# A nanobody on the helical face of a DUF3310 domain-containing protein

The surface this nanobody covers on its target, a DUF3310 domain-containing protein, is mostly helical, with a short connecting loop. Glycines, a proline, aliphatic side chains and a tryptophan form a nonpolar patch, with acidic residues to one side and glutamine, lysine and tyrosines to the other.

Target sequence: MPQPKVDMVNHPPHYSNPNKKLETIDKIEDSVQFAPDPILGGLQWQVLKYLDRIWLKGNPKQDAEKALWYLKRLIAKLD

Starting nanobody: QVQLQESGGGLVQPGGSLRLSCAASGLISGFSFMSWYRQAPGKERELVATTTSGRGSTQYADSVKGRFTISRDNAKNTVSLQMNSLKPEDTAVYYCNLVLIGDEPIDEYWGQGTQVTVSS

Structure prediction before any mutation:
């Protein structure tokens, strides 16, 4: 009967890893920090969030459509 | 529902300093930008400085870089603007702004403004 080693308990599956969520937030913040104003940054944030989770919540078409909605709003606020 | 209250405006001589504060009341959860804008008479409102809730990244308008410093206390939901080496061109109403990114929609809040006057 095989016994798990301590090393096998240290790294949960990467889609269930609680640090994955923090790294995703950090990556999005790193990207939006260059936005010329907070509303543009907020719209960019929503696009990135829905694309980052697109395969994780069970409705990838809906998440793509949400990202598109925010991207269209972002485009509309640019000259 | 969030409400923003600015304080710290007033009359100051050129070269002087002021510190503006903005306190947010209400529940703030999620990622946010807290910012200062200003509007001089007859001019468009312009972004002066912004900071984020996460890593506290900051950006400044070129006209205030090196003179103004934005800081944020996330525990107290307070943002401050330290304004040094003030010039007559800095005369404006200064507005606190919060952009809160929740699930949906993006929420934007404004304070009532505080007057800064730099008189020669």
């Amino acid at each position: 009967m095989p016994q798990p080693k301590v090393d096998m308990v240290n790294h949960p599956p990467h889609y269930s890893n609680p640090n994955k969520k923090l790294e995703t937030i950090d990556k999005i913040e790193d990207s939006v920090q260059f936005a010329p104003d907070p509303i543009l940054g907020g719209l960019q944030w929503q696009v990135l969030k829905y694309l980052d989770r697109i395969w994780l919540k069970g409705n990838p078409k809906q998440d793509a459509e949400k990202a598109l909605w925010y991207l269209k709003r972002l485009i509309a606020k640019l000259d | 529902q969030v409400q923003l209250q600015e304080s710290g405006g007033g009359l100051v001589q050129p070269g002087g300093s002021l510190r503006l504060s903005c306190a947010a009341s209400g529940l703030i959860s999620g990622f946010s930008f807290m910012s200062w804008y200003r509007q001089a008479p007859g001019k468009e409102r312009e972004l002066v400085a912004t900071t984020t809730s996460g890593r506290g990244s900051t950006q400044y308008a070129d006209s205030v870089k090196g003179r103004f410093t934005i800081s944020r206390d996330n525990a107290k939901n307070t943002v401050s603007l330290q304004m040094n080496s003030l010039k007559p061109e800095d005369t404006a109403v200064y507005y606190c702004n919060l952009v809160l990114i929740g699930d949906e929609p993006i929420d934007e809040y404004w304070g009532q403004g505080t007057q800064v006057t730099v008189s020669s």

Numbering runs sequentially along each chain and follows no antibody scheme. The structures are computed, and every verdict on binding reflects a prediction model's judgement of the interface, with nothing measured.

In the starting complex, the binder's CDR1 lies against the nonpolar patch, CDR2 faces target Asp26, Asp30 and Gln33, and CDR3 runs from target Pro38 to Tyr50 and Tyr70. All mutations are in the binder. Each mutant is built on and compared with the baseline, the best design up to that point.

## The nonpolar patch and its polar borders

Ser35Arg ranks lower than the starting design. Binder Ser35, in CDR1, only grazes target Pro38, and with arginine there the model cannot place the nanobody reliably. A long, charged side chain may be hard to accommodate beside the proline, though no dependable structure confirms this.

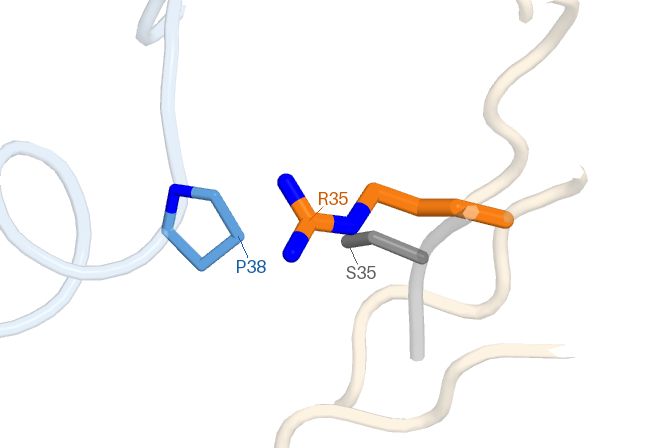
Ser35Arg beside target Pro38, with the old side chain in gray, the new one in orange and target residues in blue. Each close-up shows one of several predicted models, with close polar atoms joined by dashes; the discussion ignores those that don't recur across predictions.

Glu104Asp leaves the ranking about where it was. In CDR3, the glutamate hydrogen-bonds to target Tyr50, while the shorter aspartate bonds to both Tyr50 and Tyr70. Either acid appears to suit these tyrosines, and the added bond brings no clear advantage.

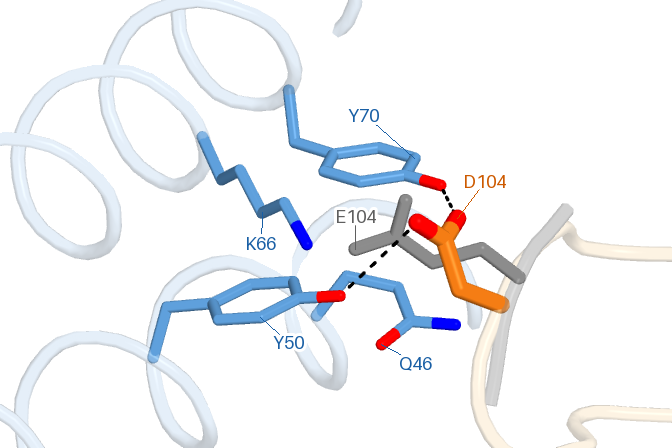
Glu104Asp with target Gln46, Tyr50, Lys66 and Tyr70, the old binder overlaid on the new pose.

Val99Asn/Asp103Tyr is a poorer predicted binder. In the baseline's CDR3, Val99 rests against target Pro38 and Ile39, and Asp103 makes a backbone hydrogen bond with target Lys49. The mutant has no trustworthy binding geometry. A polar amide on a nonpolar surface is a plausible cause, but the tyrosine could also be responsible.

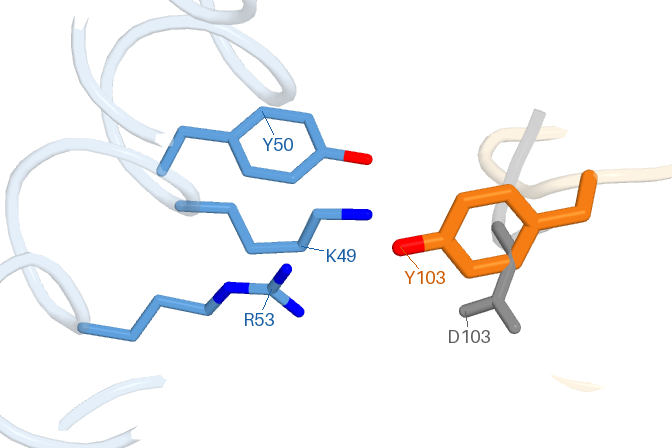
Asp103Tyr near target Lys49, Tyr50 and Arg53, the mutant overlaid on the earlier design's pose.

For Phe31Leu, the predicted effect is negative. The CDR1 phenylalanine lies against target Glu29, Val32 and Trp45, whereas the leucine mutant finds no convincing placement. Since leucine is also hydrophobic, the position probably needs the breadth or flatness of the ring as well.

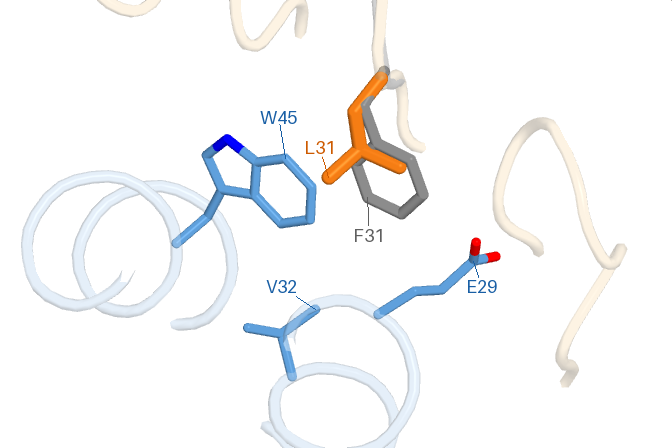
Phe31Leu with target Glu29, Val32 and Trp45.

Arg55Asn/Ile101Val ranks about level with the baseline. CDR2 gives up the arginine's salt bridges to target Asp26 and Asp30, and Asn55 makes a backbone hydrogen bond with target Glu29. In CDR3, Val101 keeps the isoleucine's contact with target Gly42 and Trp45 and also meets Gln46. Binder Gln59 loses its bond to the backbone of target Ala35. Either the salt bridges matter little or the two mutations offset each other.

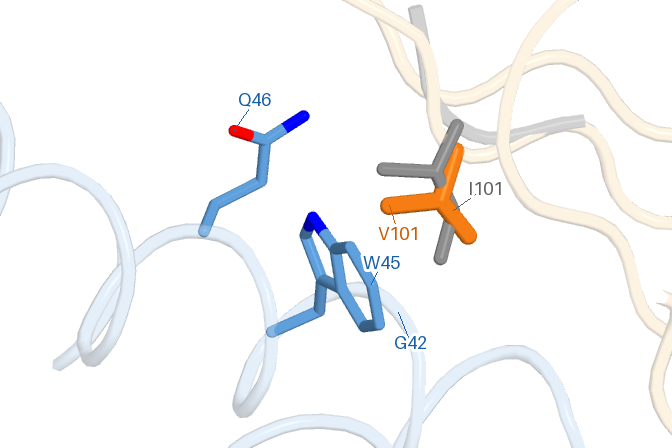
Ile101Val with target Gly42, Trp45 and Gln46.

With Gly54Asn/Gly102Asp, the predicted effect is neutral. Gly54 in CDR2 hardly reaches target Glu29, but asparagine leans on it and hydrogen-bonds to both it and target Asp26. In CDR3, the backbone bond between Gly102 and target Gln46 disappears, and the aspartate finds no lasting partner. A gain on one loop may cancel a loss on the other.

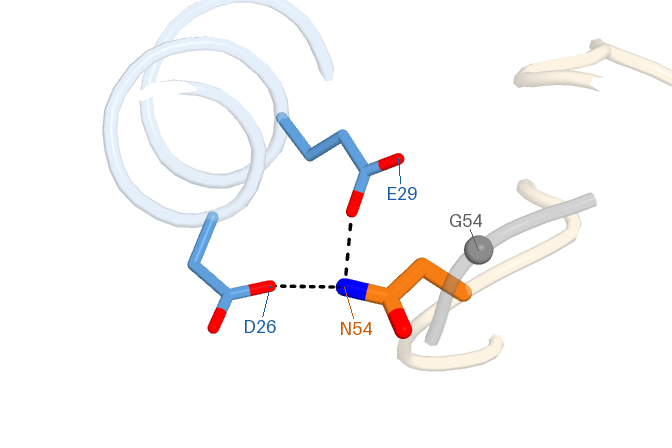
Gly54Asn with target Asp26 and Glu29.

## The surface at target Pro38 and Gly41

Phe33Tyr is about as likely to bind as the baseline, by the model. The CDR1 ring stays against target Pro38 and Gly41, and its new hydroxyl allows a hydrogen bond to the backbone of target Val32. That bond may only repay the cost of taking the hydroxyl out of water.

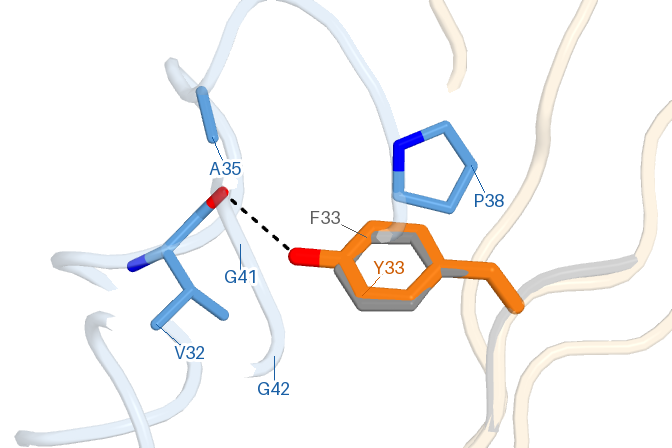
Phe33Tyr with target Val32, Pro38 and Gly41, the old binder overlaid on the new pose.

Phe33Lys ranks far lower. The ring that covered target Pro38 and Gly41 is gone, and the model no longer settles on a complex. A flexible chain with a charged tip is presumably a poor substitute for a flat ring on this nonpolar surface.

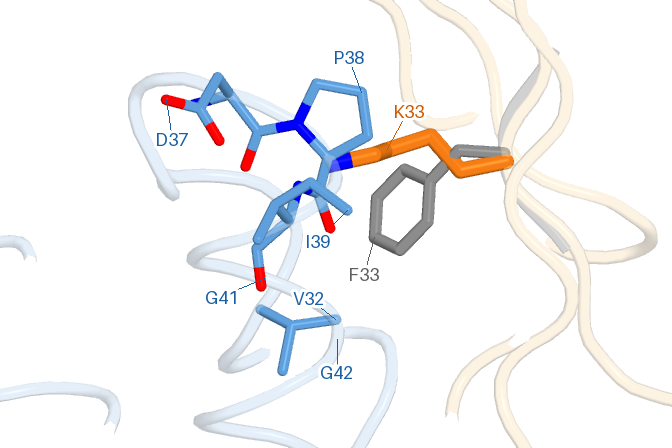
Phe33Lys near target Pro38, Gly41 and Gly42, the mutant overlaid on the earlier design's pose.

Phe33Trp is a better predicted binder. The indole keeps the contacts with target Pro38 and Gly41 and extends to Val32 and Gly42, although binder Gly102 loses its backbone bond to target Gln46. Glycines leave a helix backbone exposed, and a broad ring can lie close against it, which probably explains the gain. Trp33 joins the baseline.

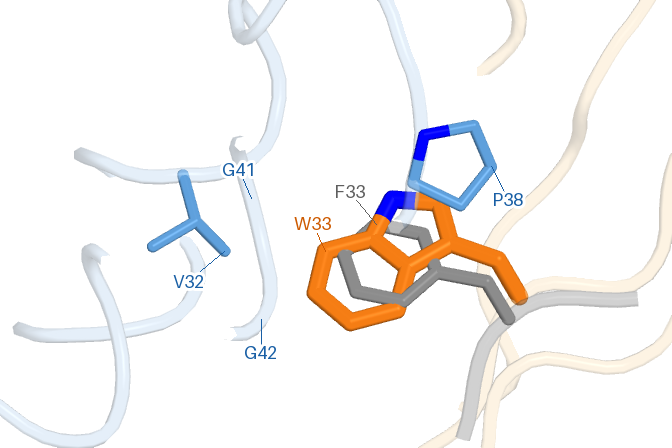
Phe33Trp with target Val32, Pro38, Gly41 and Gly42.

## Around target Trp45, Gln46 and Glu29

The predicted effect of Phe31Arg/Pro105Asp is negative. Arg31 forms a salt bridge with target Glu29 and touches Ile25 and Trp45, but lacks the phenylalanine's contact with Val32. In CDR3, Pro105 only skims target Gln46 and Tyr70, while Asp105 makes backbone hydrogen bonds with both. Elsewhere in the binder, Gly102 regains its bond to target Gln46, Ile106 meets target Tyr70, and Ser57 loses its bond to target Gln33. The added polar contacts do not appear to make up for what is lost.

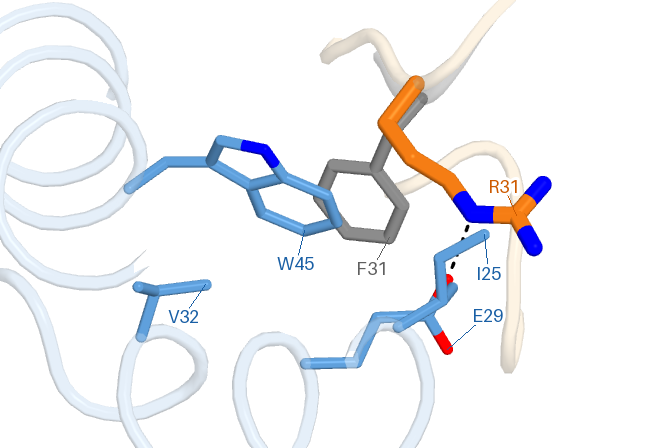
Phe31Arg, paired with Pro105Asp, shown with target Ile25, Glu29, Val32 and Trp45.

Phe31Arg/Pro105His ranks lower as well. Histidine makes the same backbone bonds as aspartate, and the other contacts shift in the same way. The shared arginine is a likely culprit, given the result with leucine at binder position 31. However, both mutants also remove a proline that may stiffen CDR3.

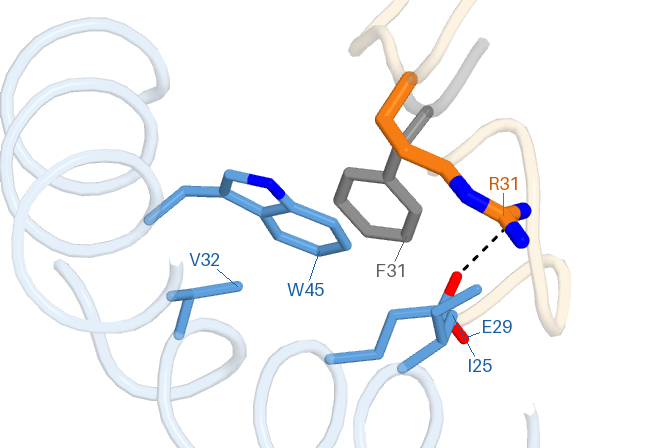
Phe31Arg, paired with Pro105His, shown with target Ile25, Glu29, Val32 and Trp45.

Glu104Asp, now on the Trp33 baseline, again has no clear predicted effect. Here the glutamate has backbone hydrogen bonds with target Gln46 and Tyr70, a bond to Tyr50 and a salt bridge with Lys66. Aspartate bonds only to Tyr70. Binder Ile106 gains contact with that tyrosine, and binder Ser57 releases target Gln33. The glutamate's polar network seems to contribute less than its extent suggests.

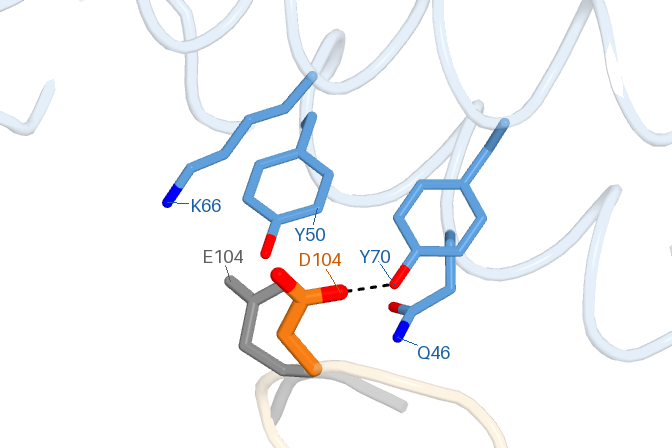
Glu104Asp with target Gln46, Tyr50, Lys66 and Tyr70.

Ile101Leu is less likely to bind, by the model. Both isomers sit against target Gly42 and Trp45, so the contacts do not explain the drop. Isoleucine and valine branch at the beta carbon and leucine does not, which may affect the local fit or the shape of CDR3.

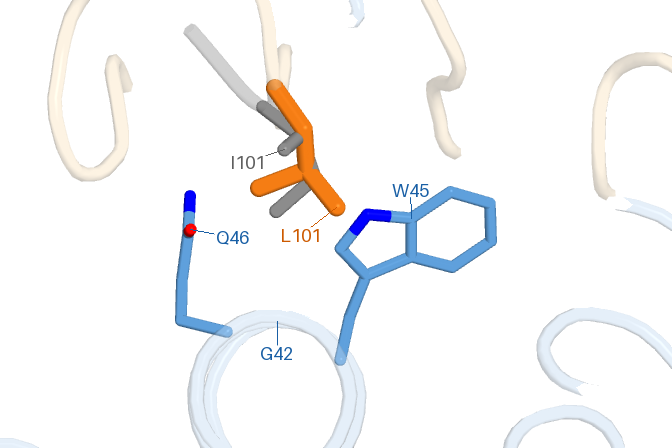
Ile101Leu with target Gly42, Trp45 and Gln46.

Phe31Trp/Glu108Leu makes a poorer predicted binder. Trp31 lies against target Glu29 and Trp45 and hydrogen-bonds to the glutamate, but loses Val32. Leu108 in CDR3 meets target Ile39, as Glu108 did. In the binder framework, Tyr37 gains contact and a hydrogen bond with target Asp37, and Leu47 moves from that aspartate to Pro38. Binder Ser57 loses its bond to target Gln33. These shifts suggest a reseated nanobody, though neither mutation can be singled out.

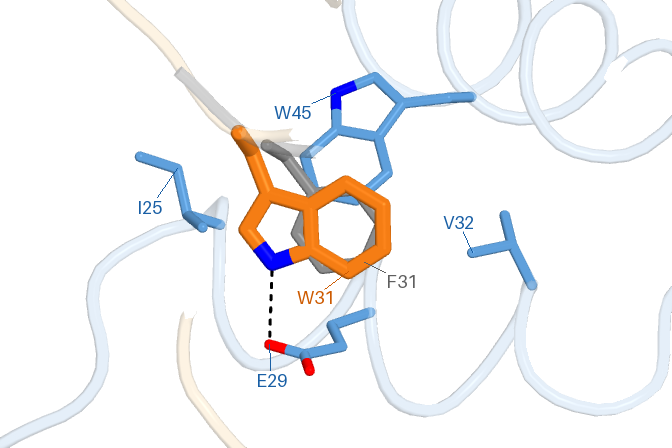
Phe31Trp with target Ile25, Glu29, Val32 and Trp45.

Thr52His ranks below the baseline. Neither threonine nor histidine keeps a persistent contact with the target from this CDR2 position, so the cause is unclear. The larger ring might disturb neighbouring binder residues.

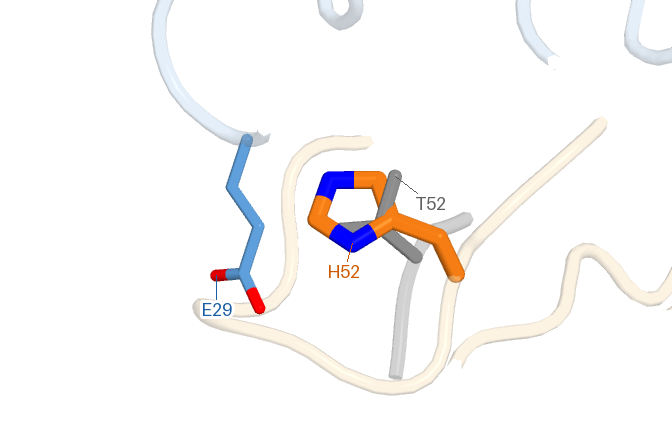
Thr52His near target Glu29.

For Phe31Trp/Gly54Asn, the predicted effect is strongly negative. In the baseline, Phe31 covers target Glu29, Val32 and Trp45, and Gly54 just brushes Glu29. The mutant cannot be positioned with any certainty. Each mutation has allowed a defined complex in another pairing, so enlarging both residues near the same glutamate may cause crowding.

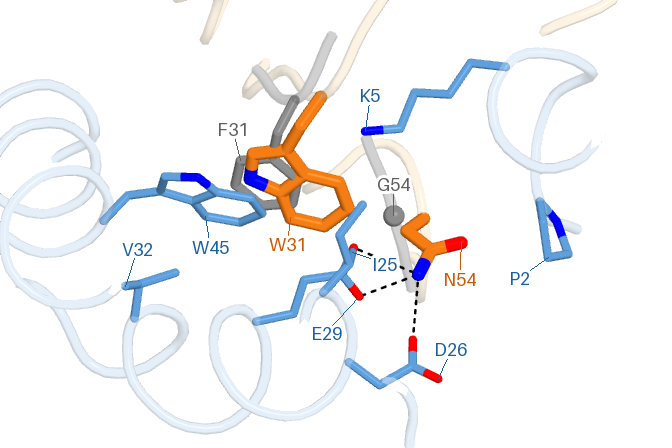
Phe31Trp/Gly54Asn with target residues including Asp26, Glu29, Val32 and Trp45.

## The CDR3 and CDR2 flanks

Ile101Val/Glu104Asp ranks higher. Val101 stays against target Gly42 and Trp45, while Asp104 gives up the glutamate's hydrogen bonds and salt bridge and only lightly meets target Gln46 and Tyr70. Binder Leu47 gains contact with target Pro38, and binder Ile106 with target Tyr70. The shorter side chains may let the nanobody settle more closely. Glu104Asp alone is neutral on this baseline, which points to the valine or the combination, but the valine is never tested alone. Both mutations are carried forward.

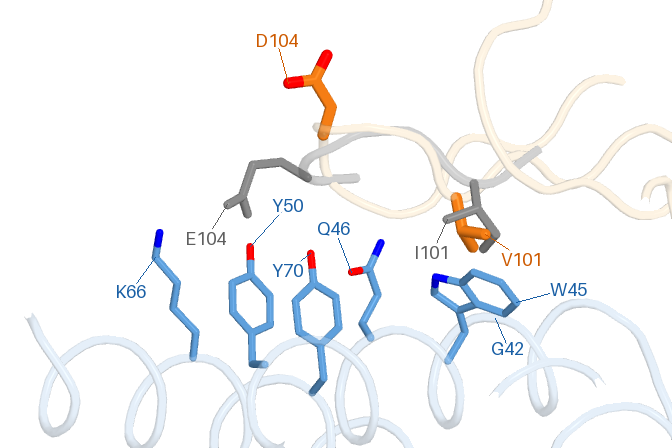
Ile101Val/Glu104Asp with target Gly42, Trp45, Gln46, Tyr50, Lys66 and Tyr70.

Ser57Tyr is more likely to bind, by the model. The CDR2 serine offers just a hydrogen bond to target Gln33. Tyrosine lies along target Glu29, Asp30 and Gln33 and hydrogen-bonds to Asp30, although binder Leu47 loses touch with target Pro38. Tyrosine probably suits this acidic stretch because its ring covers the side chains' carbon atoms while its hydroxyl serves a carboxylate. Tyr57 enters the baseline.

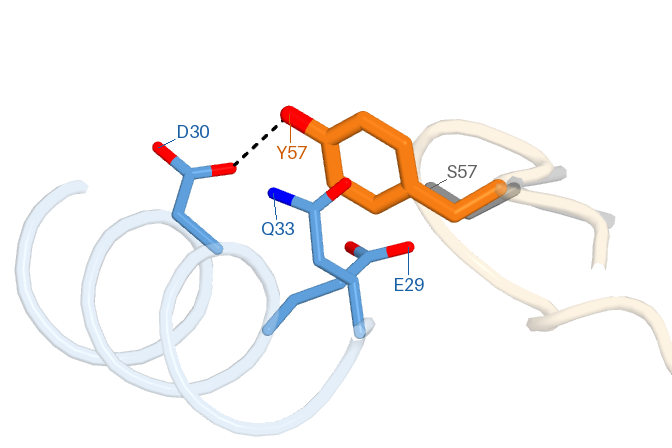
Ser57Tyr with target Glu29, Asp30 and Gln33.

Asp103Glu leaves the ranking essentially unchanged. The CDR3 aspartate now makes only a glancing contact with target Gln46. Glutamate forms a salt bridge with target Arg53 and backbone hydrogen bonds with target Lys49 and Tyr50. Competition from water may limit their value, and the baseline keeps Asp103.

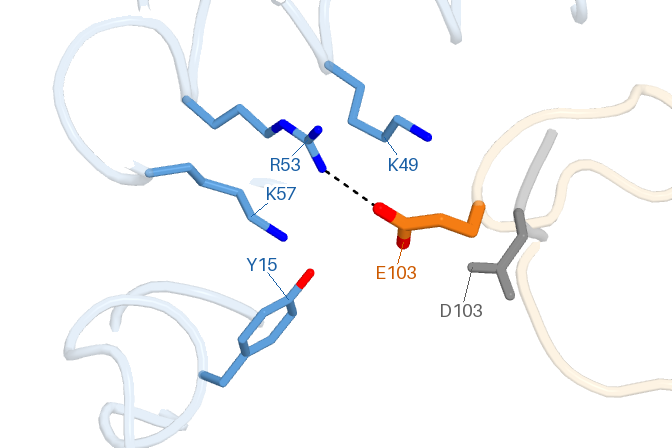
Asp103Glu with target Tyr15, Lys49, Arg53 and Lys57.

## What the target surface asks of a binder

The best design overall carries Phe33Trp/Ser57Tyr/Ile101Val/Glu104Asp. It ranks far higher than the starting nanobody, and its predicted interface is of moderate confidence.

Final nanobody: QVQLQESGGGLVQPGGSLRLSCAASGLISGFSWMSWYRQAPGKERELVATTTSGRGYTQYADSVKGRFTISRDNAKNTVSLQMNSLKPEDTAVYYCNLVLVGDDPIDEYWGQGTQVTVSS

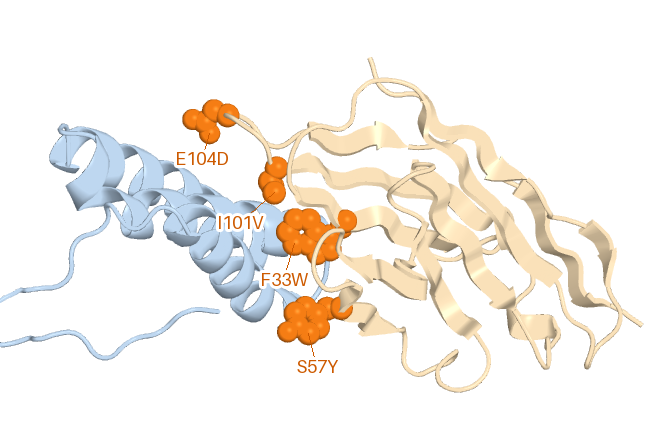
The final complex, with the target in pale blue, the binder in pale orange and the side chains that differ from the start as orange spheres.

The predictions favor an interface carried by aromatic and compact nonpolar side chains. Binder position 33 does best with tryptophan, spread over target Val32, Pro38, Gly41 and Gly42. Position 31 favors phenylalanine beside target Glu29 and Trp45: every mutant that replaces it ranks lower, although only leucine is tested alone. Position 101 appears to prefer a beta-branched residue against target Gly42 and Trp45. Binder Val99 and Ile106 complete the nonpolar cover, the valine over target Pro38 and Ile39 and the isoleucine over Gly42, Leu43, Gln46 and Tyr70, though neither is probed in isolation.

On the acidic flank, the model favors tyrosine at binder position 57, where it combines surface contact with a hydrogen bond to target Asp30. Binder Arg55 and Gln59 add polar contacts nearby. On the opposite flank, positions 103 and 104 accept either acid, and extra hydrogen bonds or salt bridges there bring no clear predicted gain.

The predictions argue against long, positively charged side chains at binder positions 33 and 35, leucine at 31 or 101, histidine at 52, and the pairing of Trp31 with Asn54. Across this surface, they reward close, shape-matched coverage more consistently than added polar bonds.